User: The target is a DUF5666 domain-containing protein from Terriglobia, possibly just one domain of it: MRNKIVFALLVLGAAASVWAHHSTTAVFDVAKRVAVTGTLTKVDWVNPHIVVLVDAQGNHGNVDAWRFESNPPSWFRRVSVGRQDFAKAIGQTVVVEANPAKDGTLYGYLVRIKYQDGTSLEIVPEQSGKRETAAK

The starting binder is a nanobody: QVQLVETGGGLVQPGGSLKLSCAASGSTSGLDVMGWYRQAPGKQRELVATMDFFGNTKSEDSVKGRFTISRDNAKNTVYLQMNSLKPEDTAVYYCNAETFLNSDVQYWGQGTQVTVSS

The predicted pose of the binder on its target:
């Protein structure tokens, strides 16, 4: 049955034919979107997914510490987007649109970020599990 | 869903002033662009002024210097201060809003009449 999963990493899932790949649909509800307004605090430009941290104002003066993943750095490079396109907004208020985690935690897959000058980046999630026809 | 309610329209003499207000209610946490359009009888609805969540504005050239858009995000309210009003400003003024999550959906108020006549 599900013998190819890494038990310690709930974000790792097997697509229908590829068991080693992260599937955004395994962790994130792609039918839903949330918009989170908050201060961008960190940008990790890392494989297999970039990470963006946003502190939003929660209820009763609490801080909602959101974690967002998105496409790998190589995806962004192909569309001429670099780390600086996110990091320029560290310390600033942004609006992040994301597919929220199915488990209801403060976790999402980033699909759009809006900056204070009114510009935005829209990210089409990279499909996991897509294989080349030359695969054995 | 978002509901928009305009107030502040009325009859005013040329050179006078009015302030329109538009309060949003319902699912307001996702509001991005809010603003004002107007429609005179027999004419198409046209942009007057908009402001996005961060305060970036657009306005029609004919109202620049006379009309000032402002916004209170905590109250989900957009305002239009209209000074030096002319008969050509006579129209129904409509509040408009777009959300972050569904930017191709626009919400409209019922409209408020502004009449500039001596």
């Amino acid at each position: 049955m599900r013998n190819k999963i890494v038990f310690a990493l709930l974000v790792l899932g097997a697509a229908a034919s590829v068991w080693a790949h992260h599937s955004t649909t395994a962790v994130f509800d792609v039918a839903k979107r949330v918009a989170v307004t908050g201060t961008l605090t960190k940008v990790d430009w890392v494989n297999p997914h970039i990470v963006v941290l946003v502190d939003a104002q929660g209820n009763h003066g609490n801080v909602d510490a959101w974690r967002f993943e998105s496409n790998p750095p190589s995806w962004f490079r192909r569309v001429s987007v670099g780390r600086q396109d996110f990091a320029k907004a560290i310390g600033q208020t942004v609006v992040v649109e994301a597919n929220p985690a199915k488990d209801g935690t403060l976790y999402g897959y980033l699909v759009r970020i809006k900056y204070q000058d009114g510009t935005s980046l829209e990210i089409v999630p990279e499909q996991s599990g897509k294989r080349e026809t030359a695969a054995k | 869903q978002v509901q928009l309610v305009e107030t502040g329209g009325g009859l005013v003499q040329p050179g006078g002033s009015l302030k329109l207000s538009c309060a949003a209610s319902g699912s307001t946490s996702g509001l991005d662009v809010m603003g004002w359009y107007r429609q005179a009888p027999g004419k198409q609805r046209e942009l007057v002024a908009t402001m996005d969540f961060f305060g970036n504005t657009k306005s029609e050239d004919s109202v620049k210097g006379r009309f000032t858009i402002s916004r209170d995000n905590a109250k989900n309210t957009v305002y239009l201060q209209m000074n030096s009003l002319k008969p050509e400003d006579t129209a129904v003024y409509y509040c408009n809003a777009e959300t972050f999550l569904n930017s191709d959906v626009q919400y409209w108020g019922q409209g408020t009449q502004v009449t500039v006549s001596s």

How does it sit?

Expert: All structures and outcomes here are computed, and none is measured. With each chain numbered sequentially, the nanobody lies across the target's strands. Its Asp32 (CDR1) and Asp52 (CDR2) form salt bridges with target Lys114. In CDR2, Phe53 touches target Thr37 and Val95, Phe54 covers Thr93 to Val95 and Lys114 to Gln116, and Asn56 hydrogen-bonds to the Gln116 backbone. In CDR3, Phe100 meets target Val95, Glu97 and Lys114, while Leu101 rests against Arg33 to Ala35 and Glu97.

User: Each round changes the nanobody's parent sequence, the best so far. What does Asp52 to Ile do?

Expert: Predicted binding is greatly reduced. Isoleucine cannot replace the salt bridge to target Lys114, which probably explains why no reliable complex emerges.

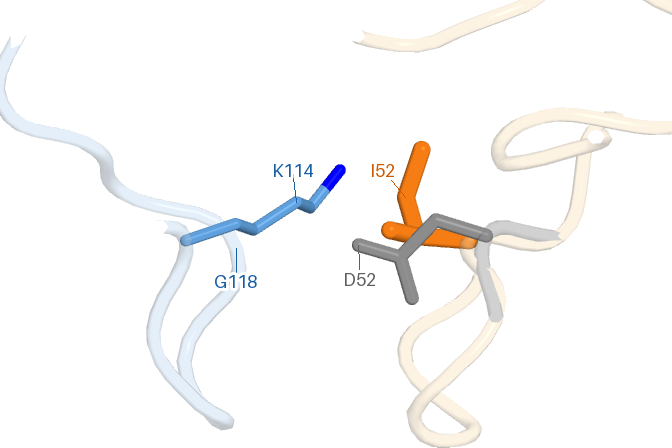
Asp52 to Ile overlaid on the parent pose near target Lys114 and Gly118, with the old side chain gray, the new orange and target residues blue. Only one of the repeated predictions is pictured each time, with dashes for its possible hydrogen bonds; some don't hold up in repeat predictions, and the text doesn't count them.

User: And Asp52 to Gly, Phe54 to Asn and Leu101 to Arg together?

Expert: This is a far poorer predicted binder, with no dependable placement. It gives up the Lys114 salt bridge at 52 and a broad aromatic contact at 54, and brings positive charge toward target Arg33. Any of these could be responsible.

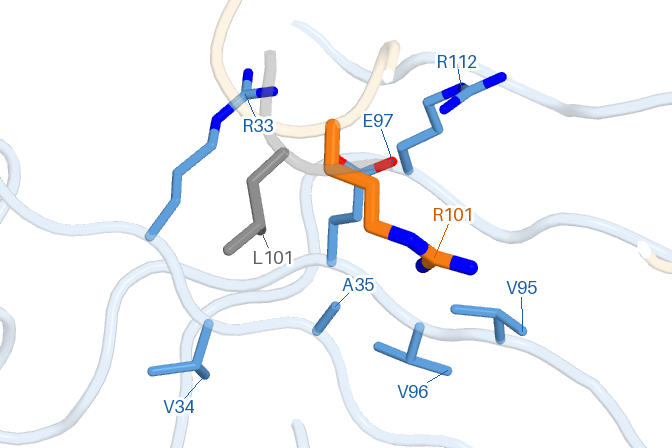
Leu101 to Arg overlaid on the parent pose near target Arg33, Val34, Ala35 and Glu97.

User: What about Asp52 to Lys, Phe53 to Tyr and Phe54 to Gly?

Expert: The combination is predicted to be severely damaging. Lys52 might repel target Lys114, Tyr53 adds a hydroxyl near Val95, and Gly54 has no side chain to cover the strands. The pose is uncertain, and the effects cannot be separated.

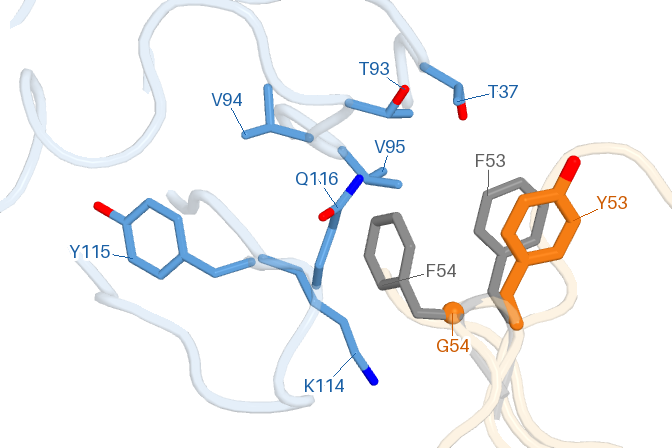
Phe54 to Gly and Phe53 to Tyr overlaid on the parent pose near target Thr37, Val95 and Lys114.

User: How do Phe54 to Trp, Phe100 to Leu and Leu101 to Phe fare?

Expert: The variant is expected to be a much weaker binder, and its position is unresolved. All three stay hydrophobic, so the trouble may be shape, at target Val95, Lys114 or the Arg33 to Ala35 stretch.

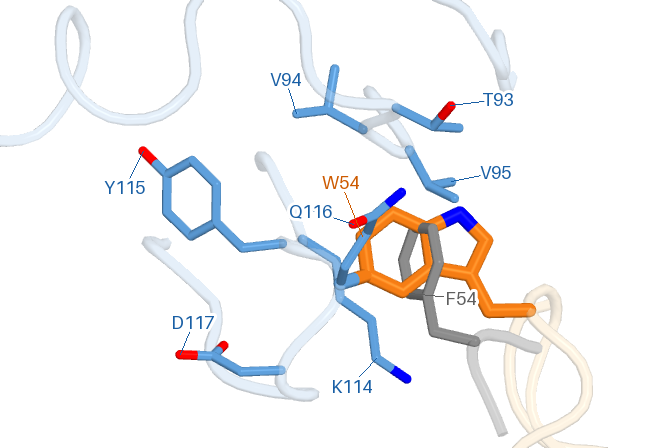
Phe54 to Trp with target Thr93 to Val95 and Lys114 to Asp117.

User: And Ser29 to Asn, Phe54 to Pro and Asn56 to Tyr?

Expert: Predicted binding is improved, and this becomes the parent sequence. The pose shifts. Ser29 has no steady contact, whereas Asn29 touches target Val36 and Thr37 and hydrogen-bonds to the Thr37 backbone. The nanobody's Gly30 backbone also bonds to Thr37.

Pro54 keeps only target Lys114 and Gln116, while neighbouring Phe53 leaves Thr37 and takes over Thr93 and Val94. Tyr56 moves its hydrogen bond from the target's Gln116 backbone to that of Asp117, and reaches Gly118. The loops plausibly fit better, but no single change can be credited.

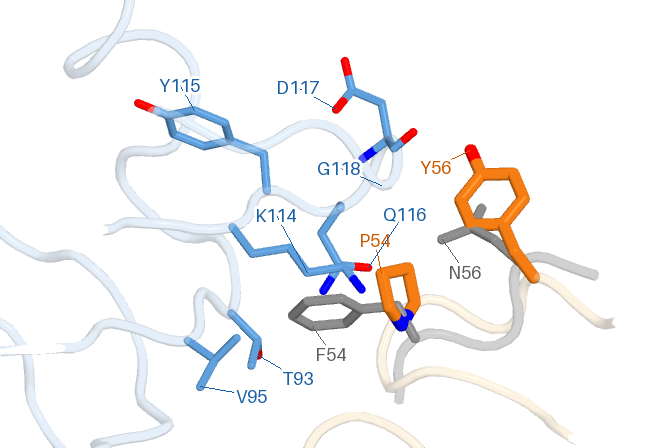
Phe54 to Pro and Asn56 to Tyr with target Thr93, Val95 and Lys114 to Gly118.

User: What does Asp52 to Tyr do on this parent?

Expert: It is predicted to bind far more weakly, with no trustworthy pose. Like isoleucine, tyrosine is larger and uncharged, which again suggests that target Lys114 needs a compact, acidic partner here.

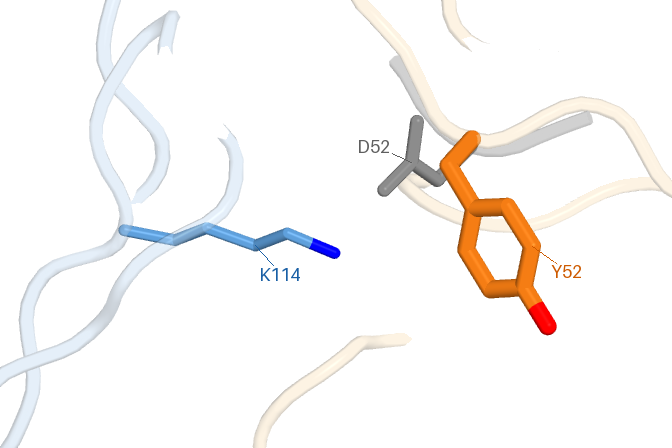
Asp52 to Tyr overlaid on the parent pose beside target Lys114.

User: And Phe53 to Trp?

Expert: Predicted binding is sharply reduced. Phe53 lies against target Thr93 to Val95 and Lys114. The larger indole may not fit there, though the modelled complex is too uncertain to show why.

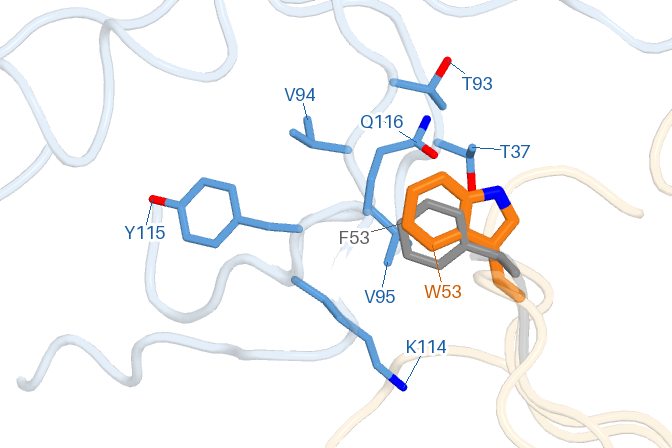
Phe53 to Trp with target Thr37, Thr93 to Val95 and Lys114 to Gln116.

User: What about Asn29 to Tyr, Pro54 to Ala and Tyr56 to Leu?

Expert: The result is a much poorer predicted binder, without a settled pose. It removes the amide by target Thr37, the rigid proline by Lys114 and Gln116, and the aromatic ring over Asp117 and Gly118. Their individual costs are unknown.

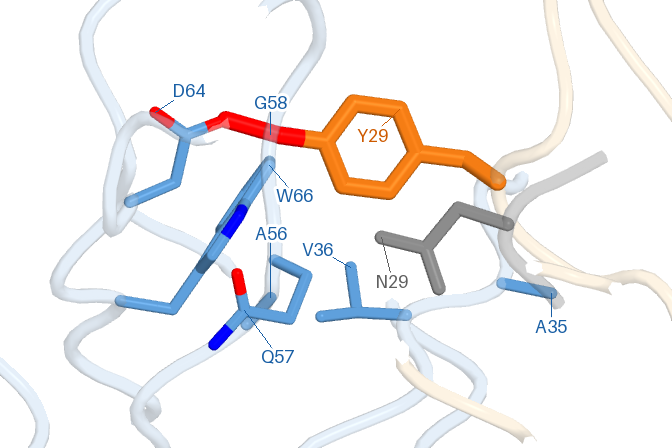
Asn29 to Tyr with target Ala35, Val36, Ala56 and Gln57.

User: And Asn29 to His alone?

Expert: This change is predicted to be highly damaging and leaves the placement unclear. Histidine can form hydrogen bonds, but its bulkier ring presumably cannot meet the target's Thr37 backbone as asparagine does.

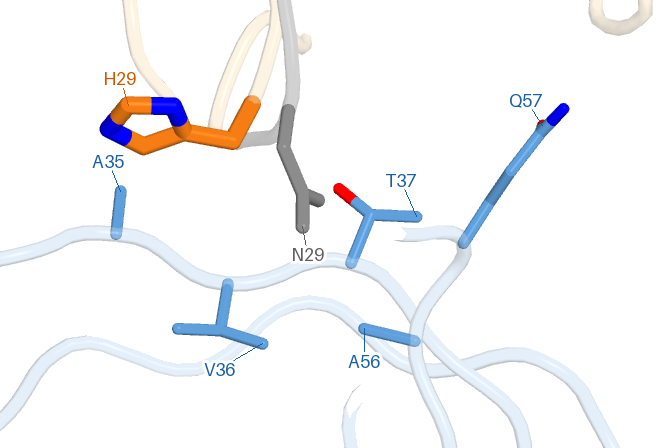
Asn29 to His overlaid on the parent pose near target Ala35 to Thr37.

User: What about Leu101 to Phe by itself?

Expert: A far weaker binder is expected, with no credible pose. Leucine's branched side chain nestles against target Arg33 to Ala35 and Glu97, where a larger, flat ring may be too cumbersome.

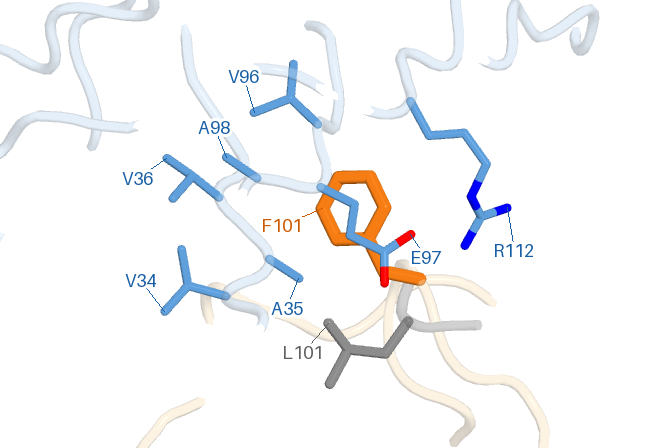
Leu101 to Phe overlaid on the parent pose near target Val34, Ala35 and Glu97.

User: How do Asn29 to Asp, Phe53 to Tyr and Pro54 to Val fare?

Expert: Predicted binding is heavily reduced, and the pose is unreliable. Aspartate lacks asparagine's hydrogen-bond donor near target Thr37, tyrosine brings a hydroxyl toward Val94 and Val95, and valine may loosen the loop beside Gln116. None is isolated as the cause.

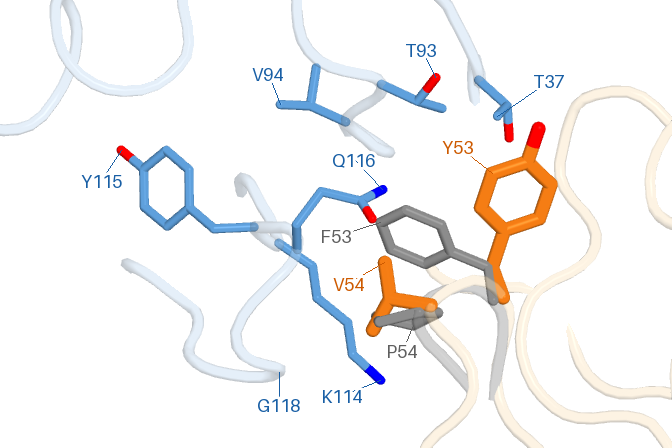
Phe53 to Tyr and Pro54 to Val overlaid on the parent pose near target Thr93, Val94, Lys114 and Gln116.

User: And Tyr56 to Phe?

Expert: It is predicted to bind more tightly and is carried forward. The ring still lies against target Asp117 and Gly118, but the hydrogen bond to the Asp117 backbone disappears. The contacts alone do not explain the gain; perhaps that bond does not repay the cost of stripping water from the hydroxyl.

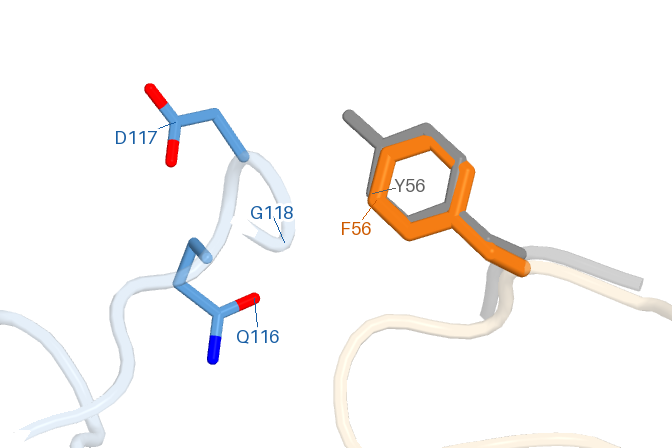
Tyr56 to Phe with target Gln116, Asp117 and Gly118.

User: What does Asp32 to Gly do?

Expert: It makes a far poorer predicted binder, with no convincing complex. Glycine loses both the side-chain contact and the salt bridge with target Lys114, suggesting that the nanobody's Asp52 alone is not enough.

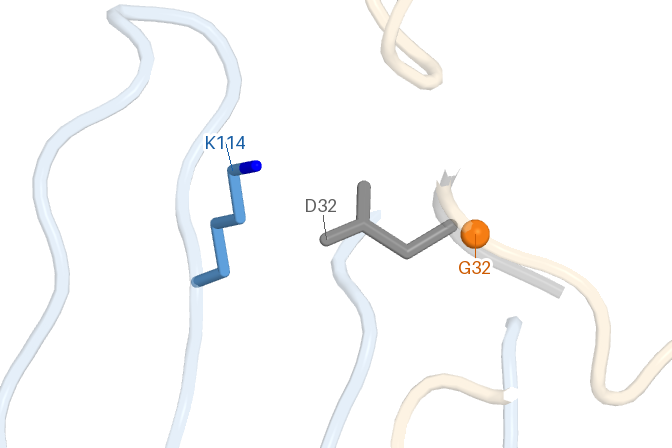
Asp32 to Gly overlaid on the parent pose beside target Lys114.

User: And Asn102 to Ser, in CDR3?

Expert: This is predicted to be advantageous and joins the parent sequence. Asn102 touches target Glu97, bonds to it through the backbone, and hydrogen-bonds to Arg112. Ser102 keeps the backbone bond and trades the Arg112 bond for another with Glu97. Its short hydroxyl side chain may suit that acidic residue better.

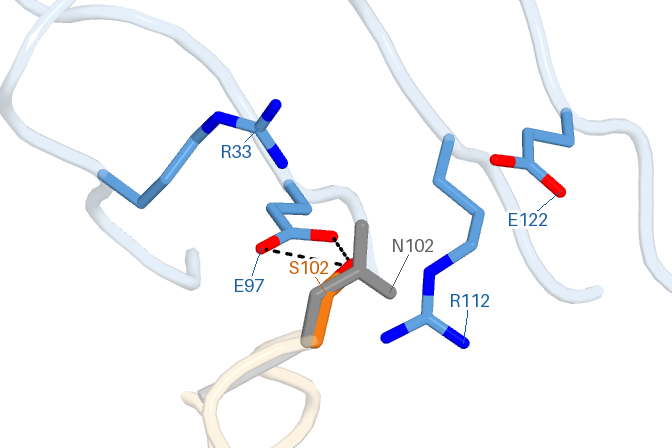
Asn102 to Ser with target Arg33, Glu97, Arg112 and Glu122.

User: What about Asp32 to Leu, Leu101 to Arg and Ser102 to Asn?

Expert: The variant is expected to be a much weaker binder, with its placement in doubt. It removes a salt bridge to target Lys114, puts positive charge near Arg33, and reverses the serine change at Glu97. All three could contribute.

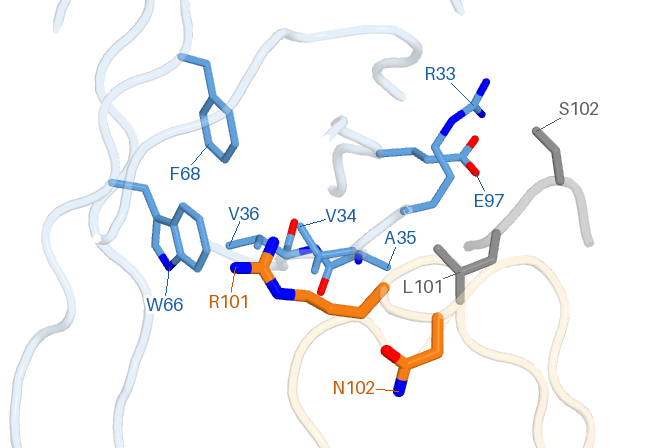
Leu101 to Arg and Ser102 to Asn overlaid on the parent pose near target Arg33 to Val36 and Glu97.

User: Which design is best overall?

Expert: The one carrying Ser29 to Asn, Phe54 to Pro, Asn56 to Phe and Asn102 to Ser. It has a confidently modelled interface and is a far better predicted binder than the start.

Its sequence is: QVQLVETGGGLVQPGGSLKLSCAASGSTNGLDVMGWYRQAPGKQRELVATMDFPGFTKSEDSVKGRFTISRDNAKNTVYLQMNSLKPEDTAVYYCNAETFLSSDVQYWGQGTQVTVSS

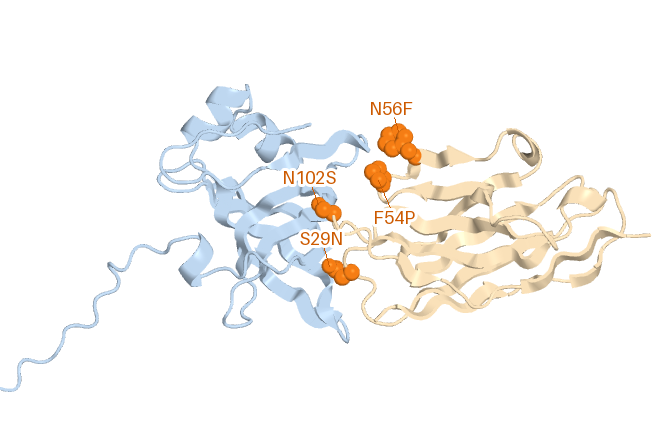
The final complex, with the target pale blue, the binder pale orange and side chains differing from the start as orange spheres.

User: What does this target want from a binder?

Expert: The predictions favor two acidic partners for target Lys114, the nanobody's Asp32 and Asp52, with closely fitted hydrophobic side chains nearby. Phe53 covers target Thr93 to Val95, Phe100 spans Val95 to Glu97 and Arg112 to Lys114, and Leu101 meets Arg33 to Ala35. Pro54 works in combination, although neither it nor Phe100 is tested alone.

At the edges, they favor Asn29 for the target's Thr37 backbone, a ring without a hydroxyl at 56 over Asp117 and Gly118, and a small hydrogen-bonding Ser102 for Glu97. They argue against removing either aspartate, or placing bulkier aromatic side chains at binder positions 29, 53 and 101.